Side-chain swaps in a minibinder against a Terasakiella hemerythrin-like protein

The target is the putative hemerythrin-like metal-binding domain-containing protein from Terasakiella.

Target sequence: MIEISWAYKKHSVGNDKLDEQHKMLLNLINQLFVQSSVLVNPEHDKGYGFILDALMKYVDGHLAYEESLLEQIGYADLDNHKIAHQKFLDKVQSLSLESADEGLKKDLVHFLMNWWENHIMTEDMKYKPFVEALSN

Starting binder: MTEEEDEERFRRKQRLNRQAFSVLLSPEGDPDEKIRGFIRLMEEVFADGDASEVLFSDQLDDLRAILARR

In silico complex, binder last:
């Protein structure tokens, strides 16, 4: 598994605020990936936990911001988008409760990385035409 | 901002972000100085008026509250 890099053509939803939030999410996910790869002493578990907590708080804020924006503009597929977000949150919570060992930490990181890119490139791209009209 | 400028901005912020966590999570040093170092580096990450910084501000405020209790 390798870190995901931000690629404008691939990941931009054409809205500066959403793009910056997606970039920061990616930074935190990549940071968690780095921390999960460390094989040294018990202190690394505290670092992983701190980064995961910061990531989850940021995720909650971002998903709420995105859903509120989509509601404000009357995005027709909002209910399905919220369902996708809830499935993500449920899976992260399940994997987080099981992340006591190194294998389960890698499963969580792998899930977060795949979800970030796939969700942007599928579900978020569906709303791109509507949020481009708001930015700039 | 061009595609290349946007991607370079991301890489610069990622390098700063990684440095900030390295400072914070270092195994040695004074805990308060590590927190101060992390905050300074994260403030540099957001110095360009990054619109996403408001969502991260709660984490920074928690750390500032730890320092204020000294």
């Amino acid at each position: 598994m390798i870190e995901i890099s931000w690629a404008y053509k691939k990941h931009s939803v054409g809205n500066d605020k959403l793009d910056e939030q997606h970039k920061m999410l990616l930074n935190l996910i990549n940071q968690l990936f780095v921390q999960s790869s460390v094989l040294v002493n018990p202190e690394h578990d505290k670092g992983y936990g701190f980064i995961l907590d910061a990531l989850m708080k940021y995720v909650d804020g971002h998903l709420a911001y995105e859903e509120s924006l989509l509601e404000q503009i009357g995005y027709a597929d909002l209910d399905n988008h919220k369902i996708a977000h809830q499935k993500f949150l449920d899976k992260v919570q399940s994997l987080s409760l099981e992340s006591a060992d190194e294998g389960l930490k890698k499963d969580l990181v792998h899930f977060l990385m795949n979800w970030w890119e796939n969700h942007i490139m599928t579900e978020d791209m569906k709303y791109k035409p509507f949020v481009e009209a708001l930015s700039n | 901002m061009t595609e290349e400028e946007d991607e370079e901005r991301f890489r610069r912020k990622q390098r700063l972000n990684r440095q900030a966590f390295s400072v914070l999570l270092s195994p040695e040093g004074d805990p308060d100085e590590k927190i101060r170092g992390f905050i300074r580096l994260m403030e540099e990450v957001f110095a360009d008026g990054d619109a996403s910084e408001v969502l991260f501000s709660d984490q920074l405020d928690d750390l500032r509250a730890i320092l204020a209790r000294r």

All structures and outcomes here are computed predictions, untested by experiment.

1. What does F10L do in the binder's first helix, where Phe10 rests against target Trp6, Lys23, Leu26 and Asn27? Predicted affinity falls sharply, and the starting design remains the current lead. The variant cannot be placed reliably on the target, which suggests that leucine is a poor substitute for the broad aromatic ring.

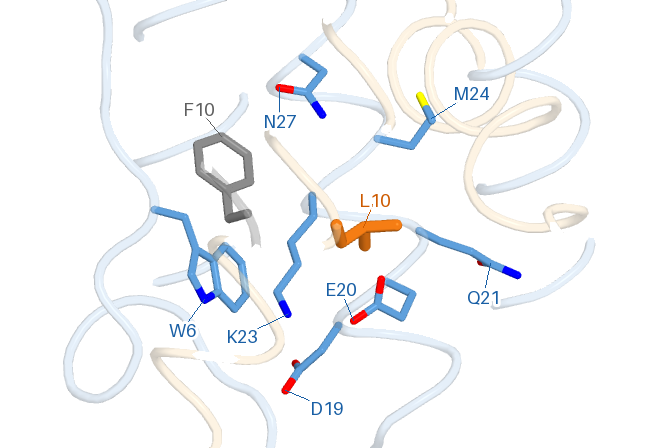
F10L overlaid on the earlier design's pose, with the old side chain gray, the new one orange, and target residues including Trp6, Lys23 and Asn27 blue. Each close-up shows one of several predicted models, with close polar atoms joined by dashes; the discussion ignores those that don't recur across predictions.

2. How does Q59E fare in the third helix, where binder Gln59 touches target Ala54? The swap is predicted to be harmless, but brings no gain and is not kept. Glutamate lies against target Lys57 instead, perhaps an even trade.

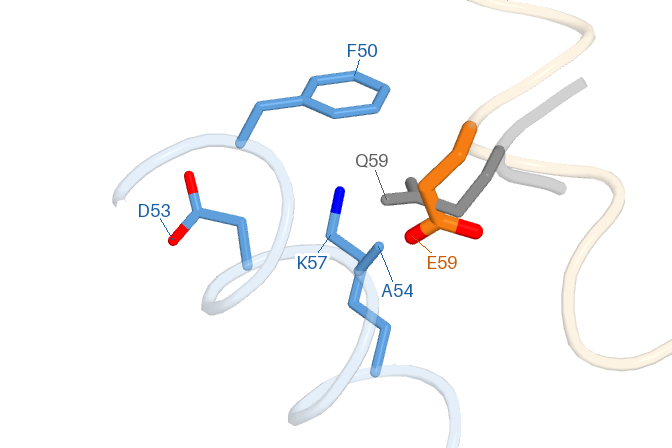
Q59E beside target Ala54 and Lys57.

3. Does L63F matter, given that binder Leu63 in the third helix has no stable target contact? The score is essentially level, so the current lead stands. The ring reaches target Phe50, apparently adding little.

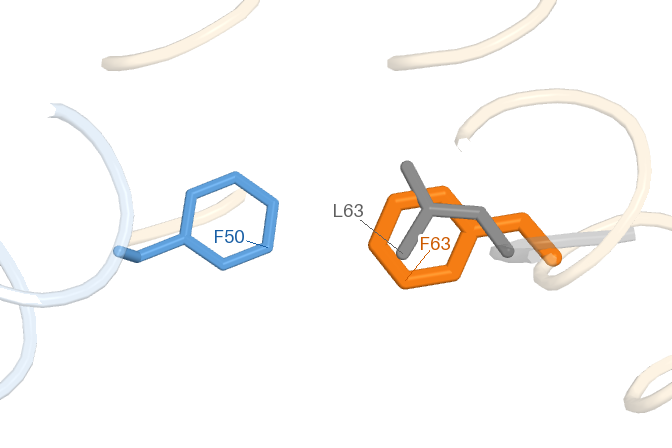
L63F with target Phe50.

4. What follows from E3D, which shortens a first-helix glutamate lying against target Tyr8 and Lys9? Predicted affinity holds steady, and the binder keeps Glu3. Aspartate touches the same pair, so the extra length seems unimportant.

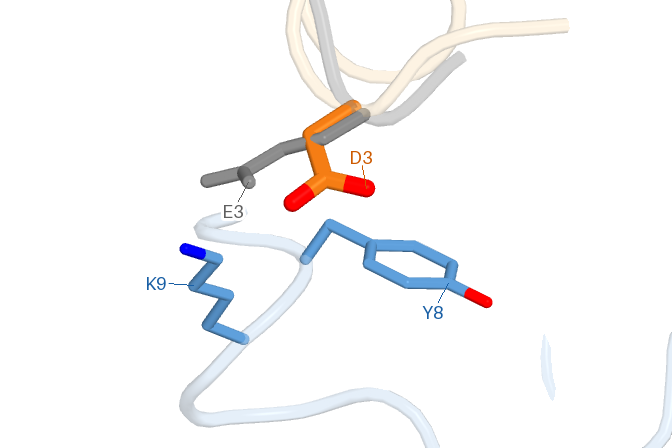
E3D near target Tyr8 and Lys9.

5. What about S52A, where binder Ser52 in the third helix touches target Gln21 and hydrogen-bonds to target Tyr58? It is predicted to strengthen binding and enters the current lead. Alanine keeps both neighbors and adds target Met24, though binder Phe56 and Gln59 each give up a contact. A methyl group may suit this partly nonpolar spot better than a hydroxyl, which is costly to remove from water.

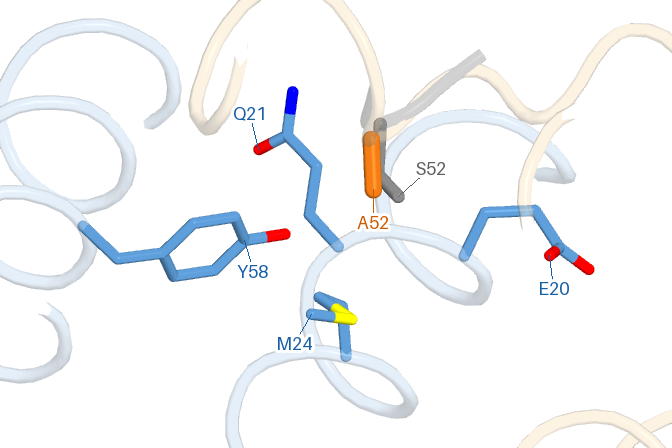
S52A among target Gln21, Met24 and Tyr58.

6. How does the first helix take N17L+R18N, when binder Asn17 only grazes target Met24, Asn27 and Gln31, and binder Arg18 forms a salt bridge with target Glu3? The pair is inferior by the score and is dropped. Leucine meets target Asn27, and the new asparagine makes a backbone hydrogen bond with target Gln31. Loss of the salt bridge and of some packing by binder Phe21 and Leu24 may be responsible, but neither swap can be singled out.

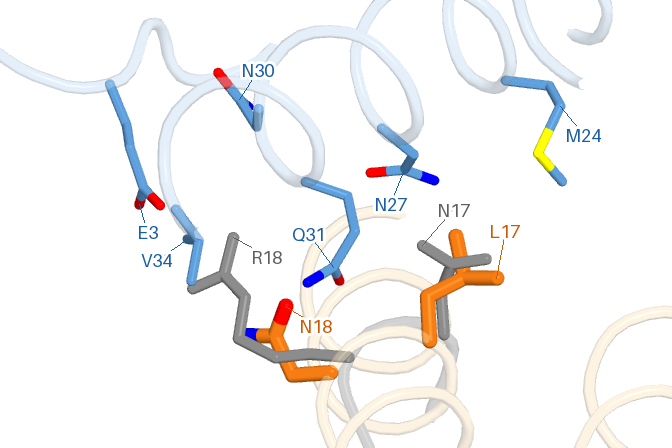
N17L+R18N with target Glu3, Asn27 and Gln31.

7. What comes of Q14S, which trims a first-helix glutamine that touches target Asn27 and hydrogen-bonds to target Asn30? Predicted affinity rises, and the swap is carried forward. Serine hydrogen-bonds to target Asn27, while binder Arg18 gains a hydrogen bond to target Gln31. The shorter side chain may let the helix settle more snugly.

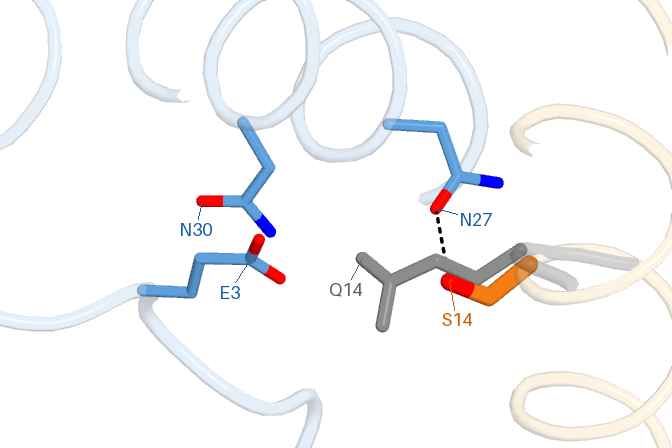
Q14S near target Glu3, Asn27 and Asn30.

8. What happens with F10Y+K13S, which alters both the ring against target Trp6, Lys23, Leu26 and Asn27 and a first-helix lysine that skims Asn27? The pair is predicted to be very harmful and is set aside. Tyrosine keeps most of the packing, and both new residues hydrogen-bond to target Asn27. Binder Ser14 loses its own bond there, possibly through competition, and binder Arg18 loses its salt bridge. Either swap could be the cause.

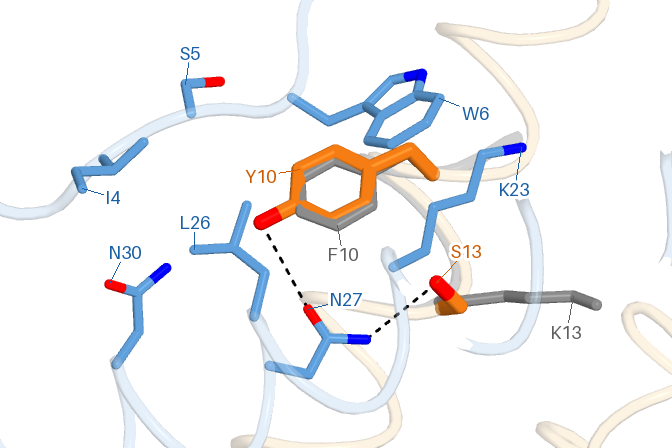
F10Y+K13S with target Trp6, Lys23, Leu26 and Asn27.

9. How does M42F+Q59T perform, with binder Met42 in the second helix hardly reaching target Met24, and binder Gln59 now touching target Ala54 and hydrogen-bonding to its backbone? It is superior by the score and becomes the current lead. Phenylalanine sits against target Met24, and threonine against target Phe50 and Ala54. Binder Phe38 and Phe56 also reach target Phe50 and Tyr58, respectively. Fuller nonpolar packing probably explains the gain, which belongs to the pair.

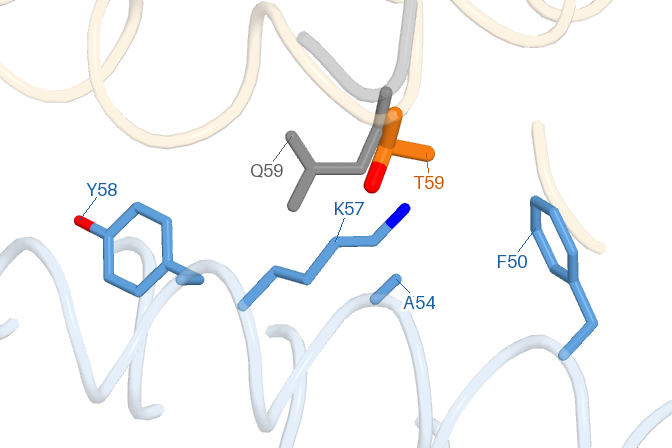
Q59T beside target Phe50, Ala54, Lys57 and Tyr58.

10. Does N17H make a difference where binder Asn17 now leans on target Asn27? Predicted affinity hardly moves, so asparagine stays. Histidine also reaches target Met24, but binder Arg18 loses its hydrogen bond to target Gln31, and the effects may cancel.

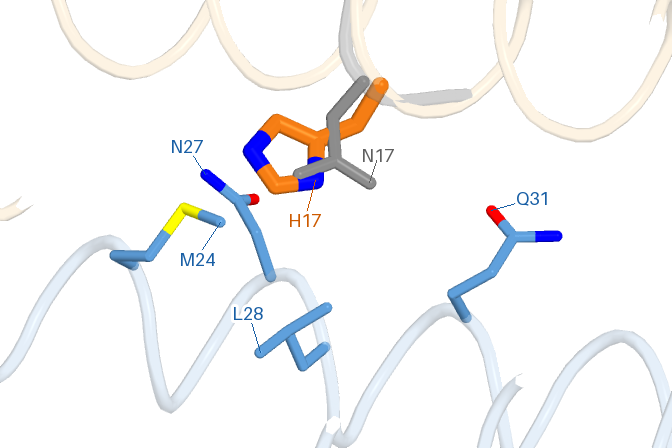
N17H near target Met24, Asn27 and Gln31.

11. What does T59D do to the binder position that contacts target Phe50 and Ala54? It is predicted to weaken binding greatly and is discarded. Aspartate trades that packing for a salt bridge with target Lys57, while binder Ser14 and Arg18 lose hydrogen bonds. Since glutamate is tolerated in place of glutamine in trial 2, losing threonine's packing is a likelier cause than charge alone.

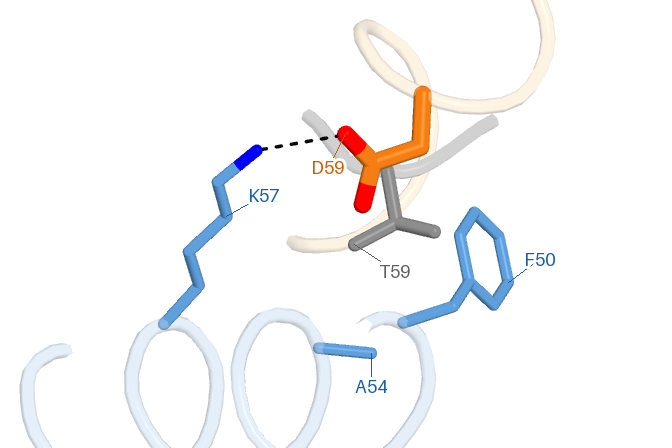
T59D with target Phe50, Ala54 and Lys57.

12. And T59H, which replaces the same threonine against target Phe50 and Ala54 with a ring? Predicted affinity falls, and threonine stays. Histidine holds Ala54 but misses Phe50, and binder Phe46 parts from target Met24. The compact, branched threonine seems a closer fit.

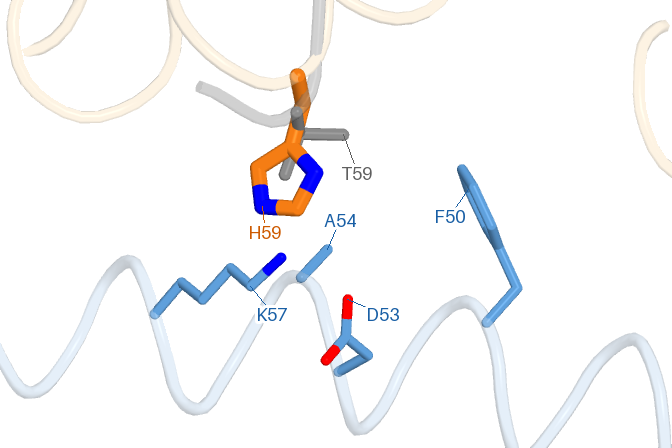
T59H beside target Phe50, Asp53 and Ala54.

13. What is the effect of E7A, when binder Glu7 in the first helix touches target Tyr8 and hydrogen-bonds to its backbone? The swap is predicted to be harmless, though it is not adopted. Alanine makes no lasting target contact, so these interactions appear dispensable.

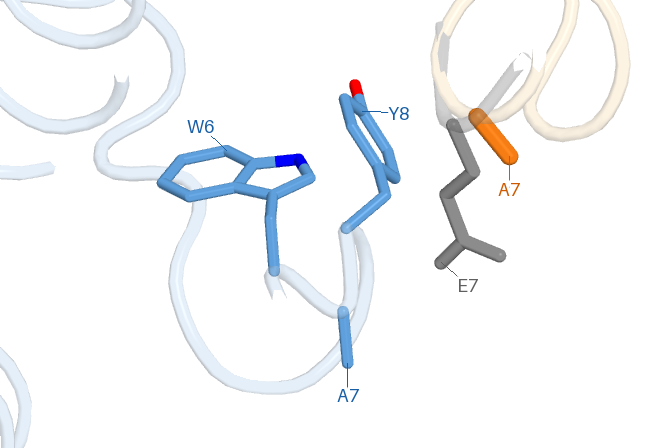
E7A near target Trp6, Ala7 and Tyr8.

14. How does S14Q fare, returning glutamine where binder Ser14 hydrogen-bonds to target Asn27? It is inferior by the score, so serine remains. Glutamine touches Asn27 without that bond, and the hydrogen bond from binder Arg18 to target Gln31 disappears. This mirrors trial 7 and supports a preference for a small polar residue.

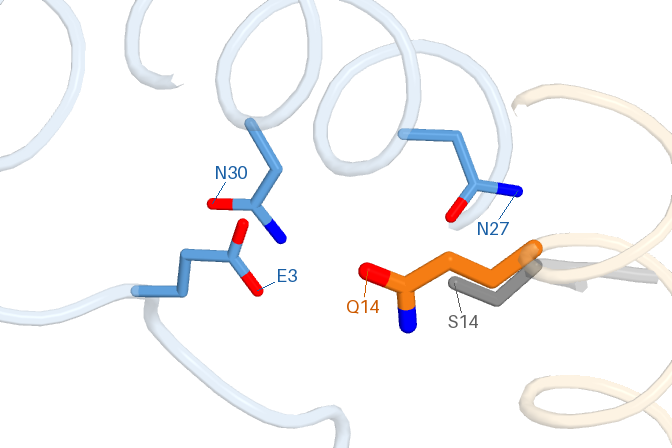
S14Q with target Glu3, Asn27 and Asn30.

15. What results from E3W+S14Y, which puts aromatic rings where binder Glu3 meets target Tyr8 and Lys9 and binder Ser14 bonds to target Asn27? Predicted affinity falls steeply, and neither is kept. Tryptophan retains the same neighbors, while tyrosine hydrogen-bonds to target Glu3 and lies against target Asn27 and Asn30. Binder Arg18 again loses its hydrogen bond. Bulk at position 14 is a plausible cause, though tryptophan may contribute.

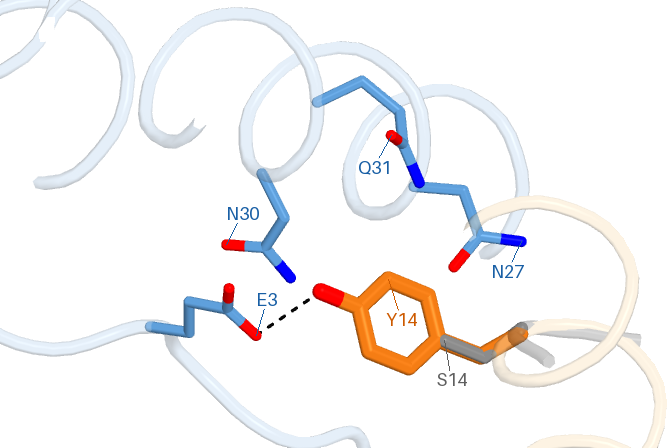
S14Y among target Glu3, Asn27, Asn30 and Gln31.

16. What does F21Y change, adding a hydroxyl to the first-helix ring nestled among target Leu28, Gln31, Phe50 and Ile51? The score is much the same, and phenylalanine is retained. Both the new tyrosine and binder Phe56 lack contact with target Leu28, but the ring's remaining packing seems sufficient.

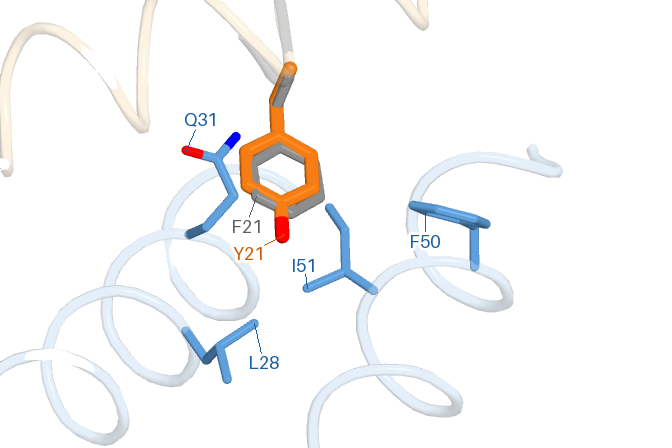
F21Y with target Leu28, Gln31, Phe50 and Ile51.

17. How does the binder respond to F10M+F42L, which replaces its ring against target Trp6, Lys23, Leu26 and Asn27 and its ring against target Met24? The pair is far inferior by the score and is dropped. No dependable bound arrangement emerges, so contacts cannot explain the result. Trial 1 makes the loss of binder Phe10 a suspect, without clearing F42L.

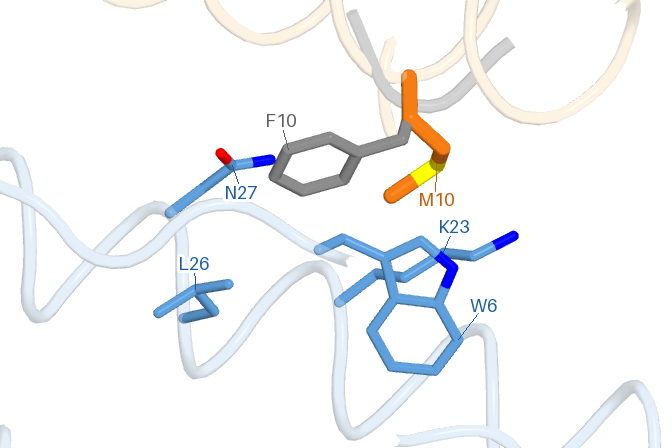
F10M overlaid on the earlier design's pose, with target Trp6, Lys23, Leu26 and Asn27.

18. What does F10L do in the current lead, where binder Phe10 still meets target Trp6, Lys23, Leu26 and Asn27? It is again predicted to weaken binding severely, and phenylalanine stays. The binder's placement is once more uncertain, suggesting that gains elsewhere cannot make up for this ring.

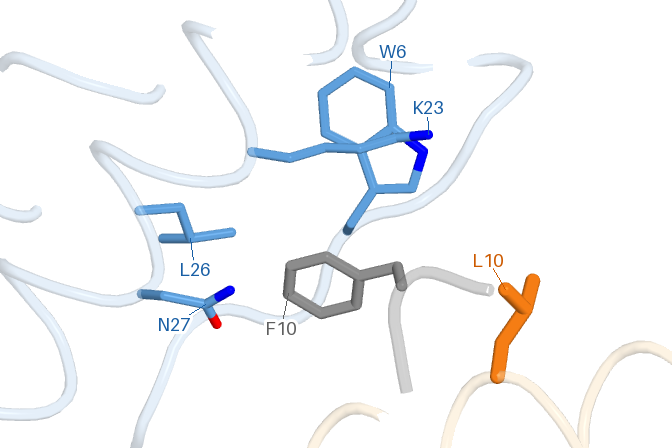
F10L superimposed on the earlier design's pose, beside target Trp6, Lys23, Leu26 and Asn27.

19. What about T59L+D62Y in the third helix, where binder Thr59 touches target Phe50 and Ala54 and binder Asp62 forms a salt bridge with target Lys57? The pair is predicted to be very harmful and is not kept. Leucine preserves threonine's contacts, but tyrosine finds no steady partner, and binder Ser14 loses its hydrogen bond. The missing salt bridge may matter, as may leucine's larger size, and this trial cannot separate them.

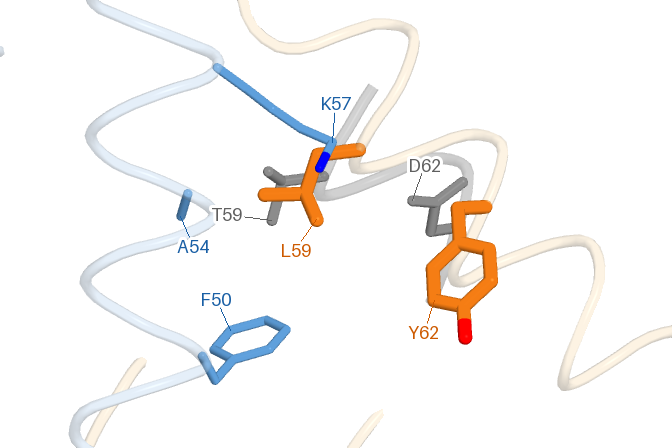
T59L+D62Y near target Phe50, Ala54 and Lys57.

The best design overall comes from trial 9 and carries Q14S+M42F+S52A+Q59T. It is far superior to the start by the score, and its interface is predicted with confidence.

Final binder: MTEEEDEERFRRKSRLNRQAFSVLLSPEGDPDEKIRGFIRLFEEVFADGDAAEVLFSDTLDDLRAILARR

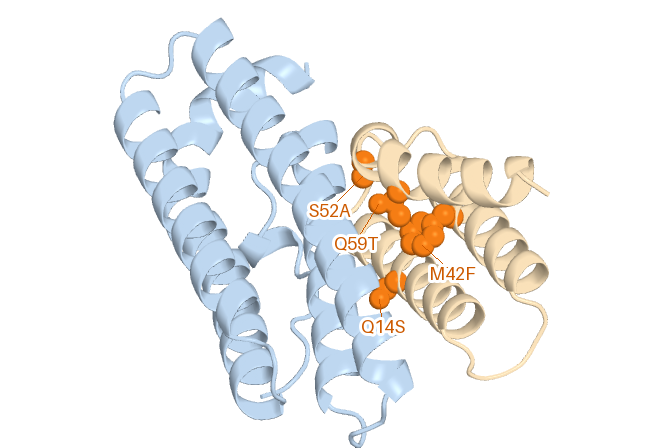
The whole final complex, with the target pale blue, the binder pale orange, and side chains that differ from the start as orange spheres.

Against this target, the predictions favor broad nonpolar packing interspersed with small side chains. On the binder's first helix, they favor phenylalanine at position 10 against target Trp6, Lys23, Leu26 and Asn27, and serine at 14 bonding to target Asn27. Position 21 takes phenylalanine or tyrosine beside target Phe50 and Ile51. Further along the binder, they favor alanine at 52 near target Met24 and Tyr58, and compact threonine at 59 against target Phe50 and Ala54. Binder Phe42, which touches target Met24, and binder Arg18 and Asp62, which pair with target Glu3 and Lys57, look worth keeping, although each is only changed alongside another swap.

The predictions disfavor leucine at binder position 10, glutamine at 14, and aspartate or histidine at 59. Methionine or tyrosine at 10 and tyrosine at 14 also look risky, on the evidence of paired swaps. Binder positions 3, 7, 17 and 63 accept the single swaps tried without benefit, a reminder that gaining or losing a contact need not change predicted affinity.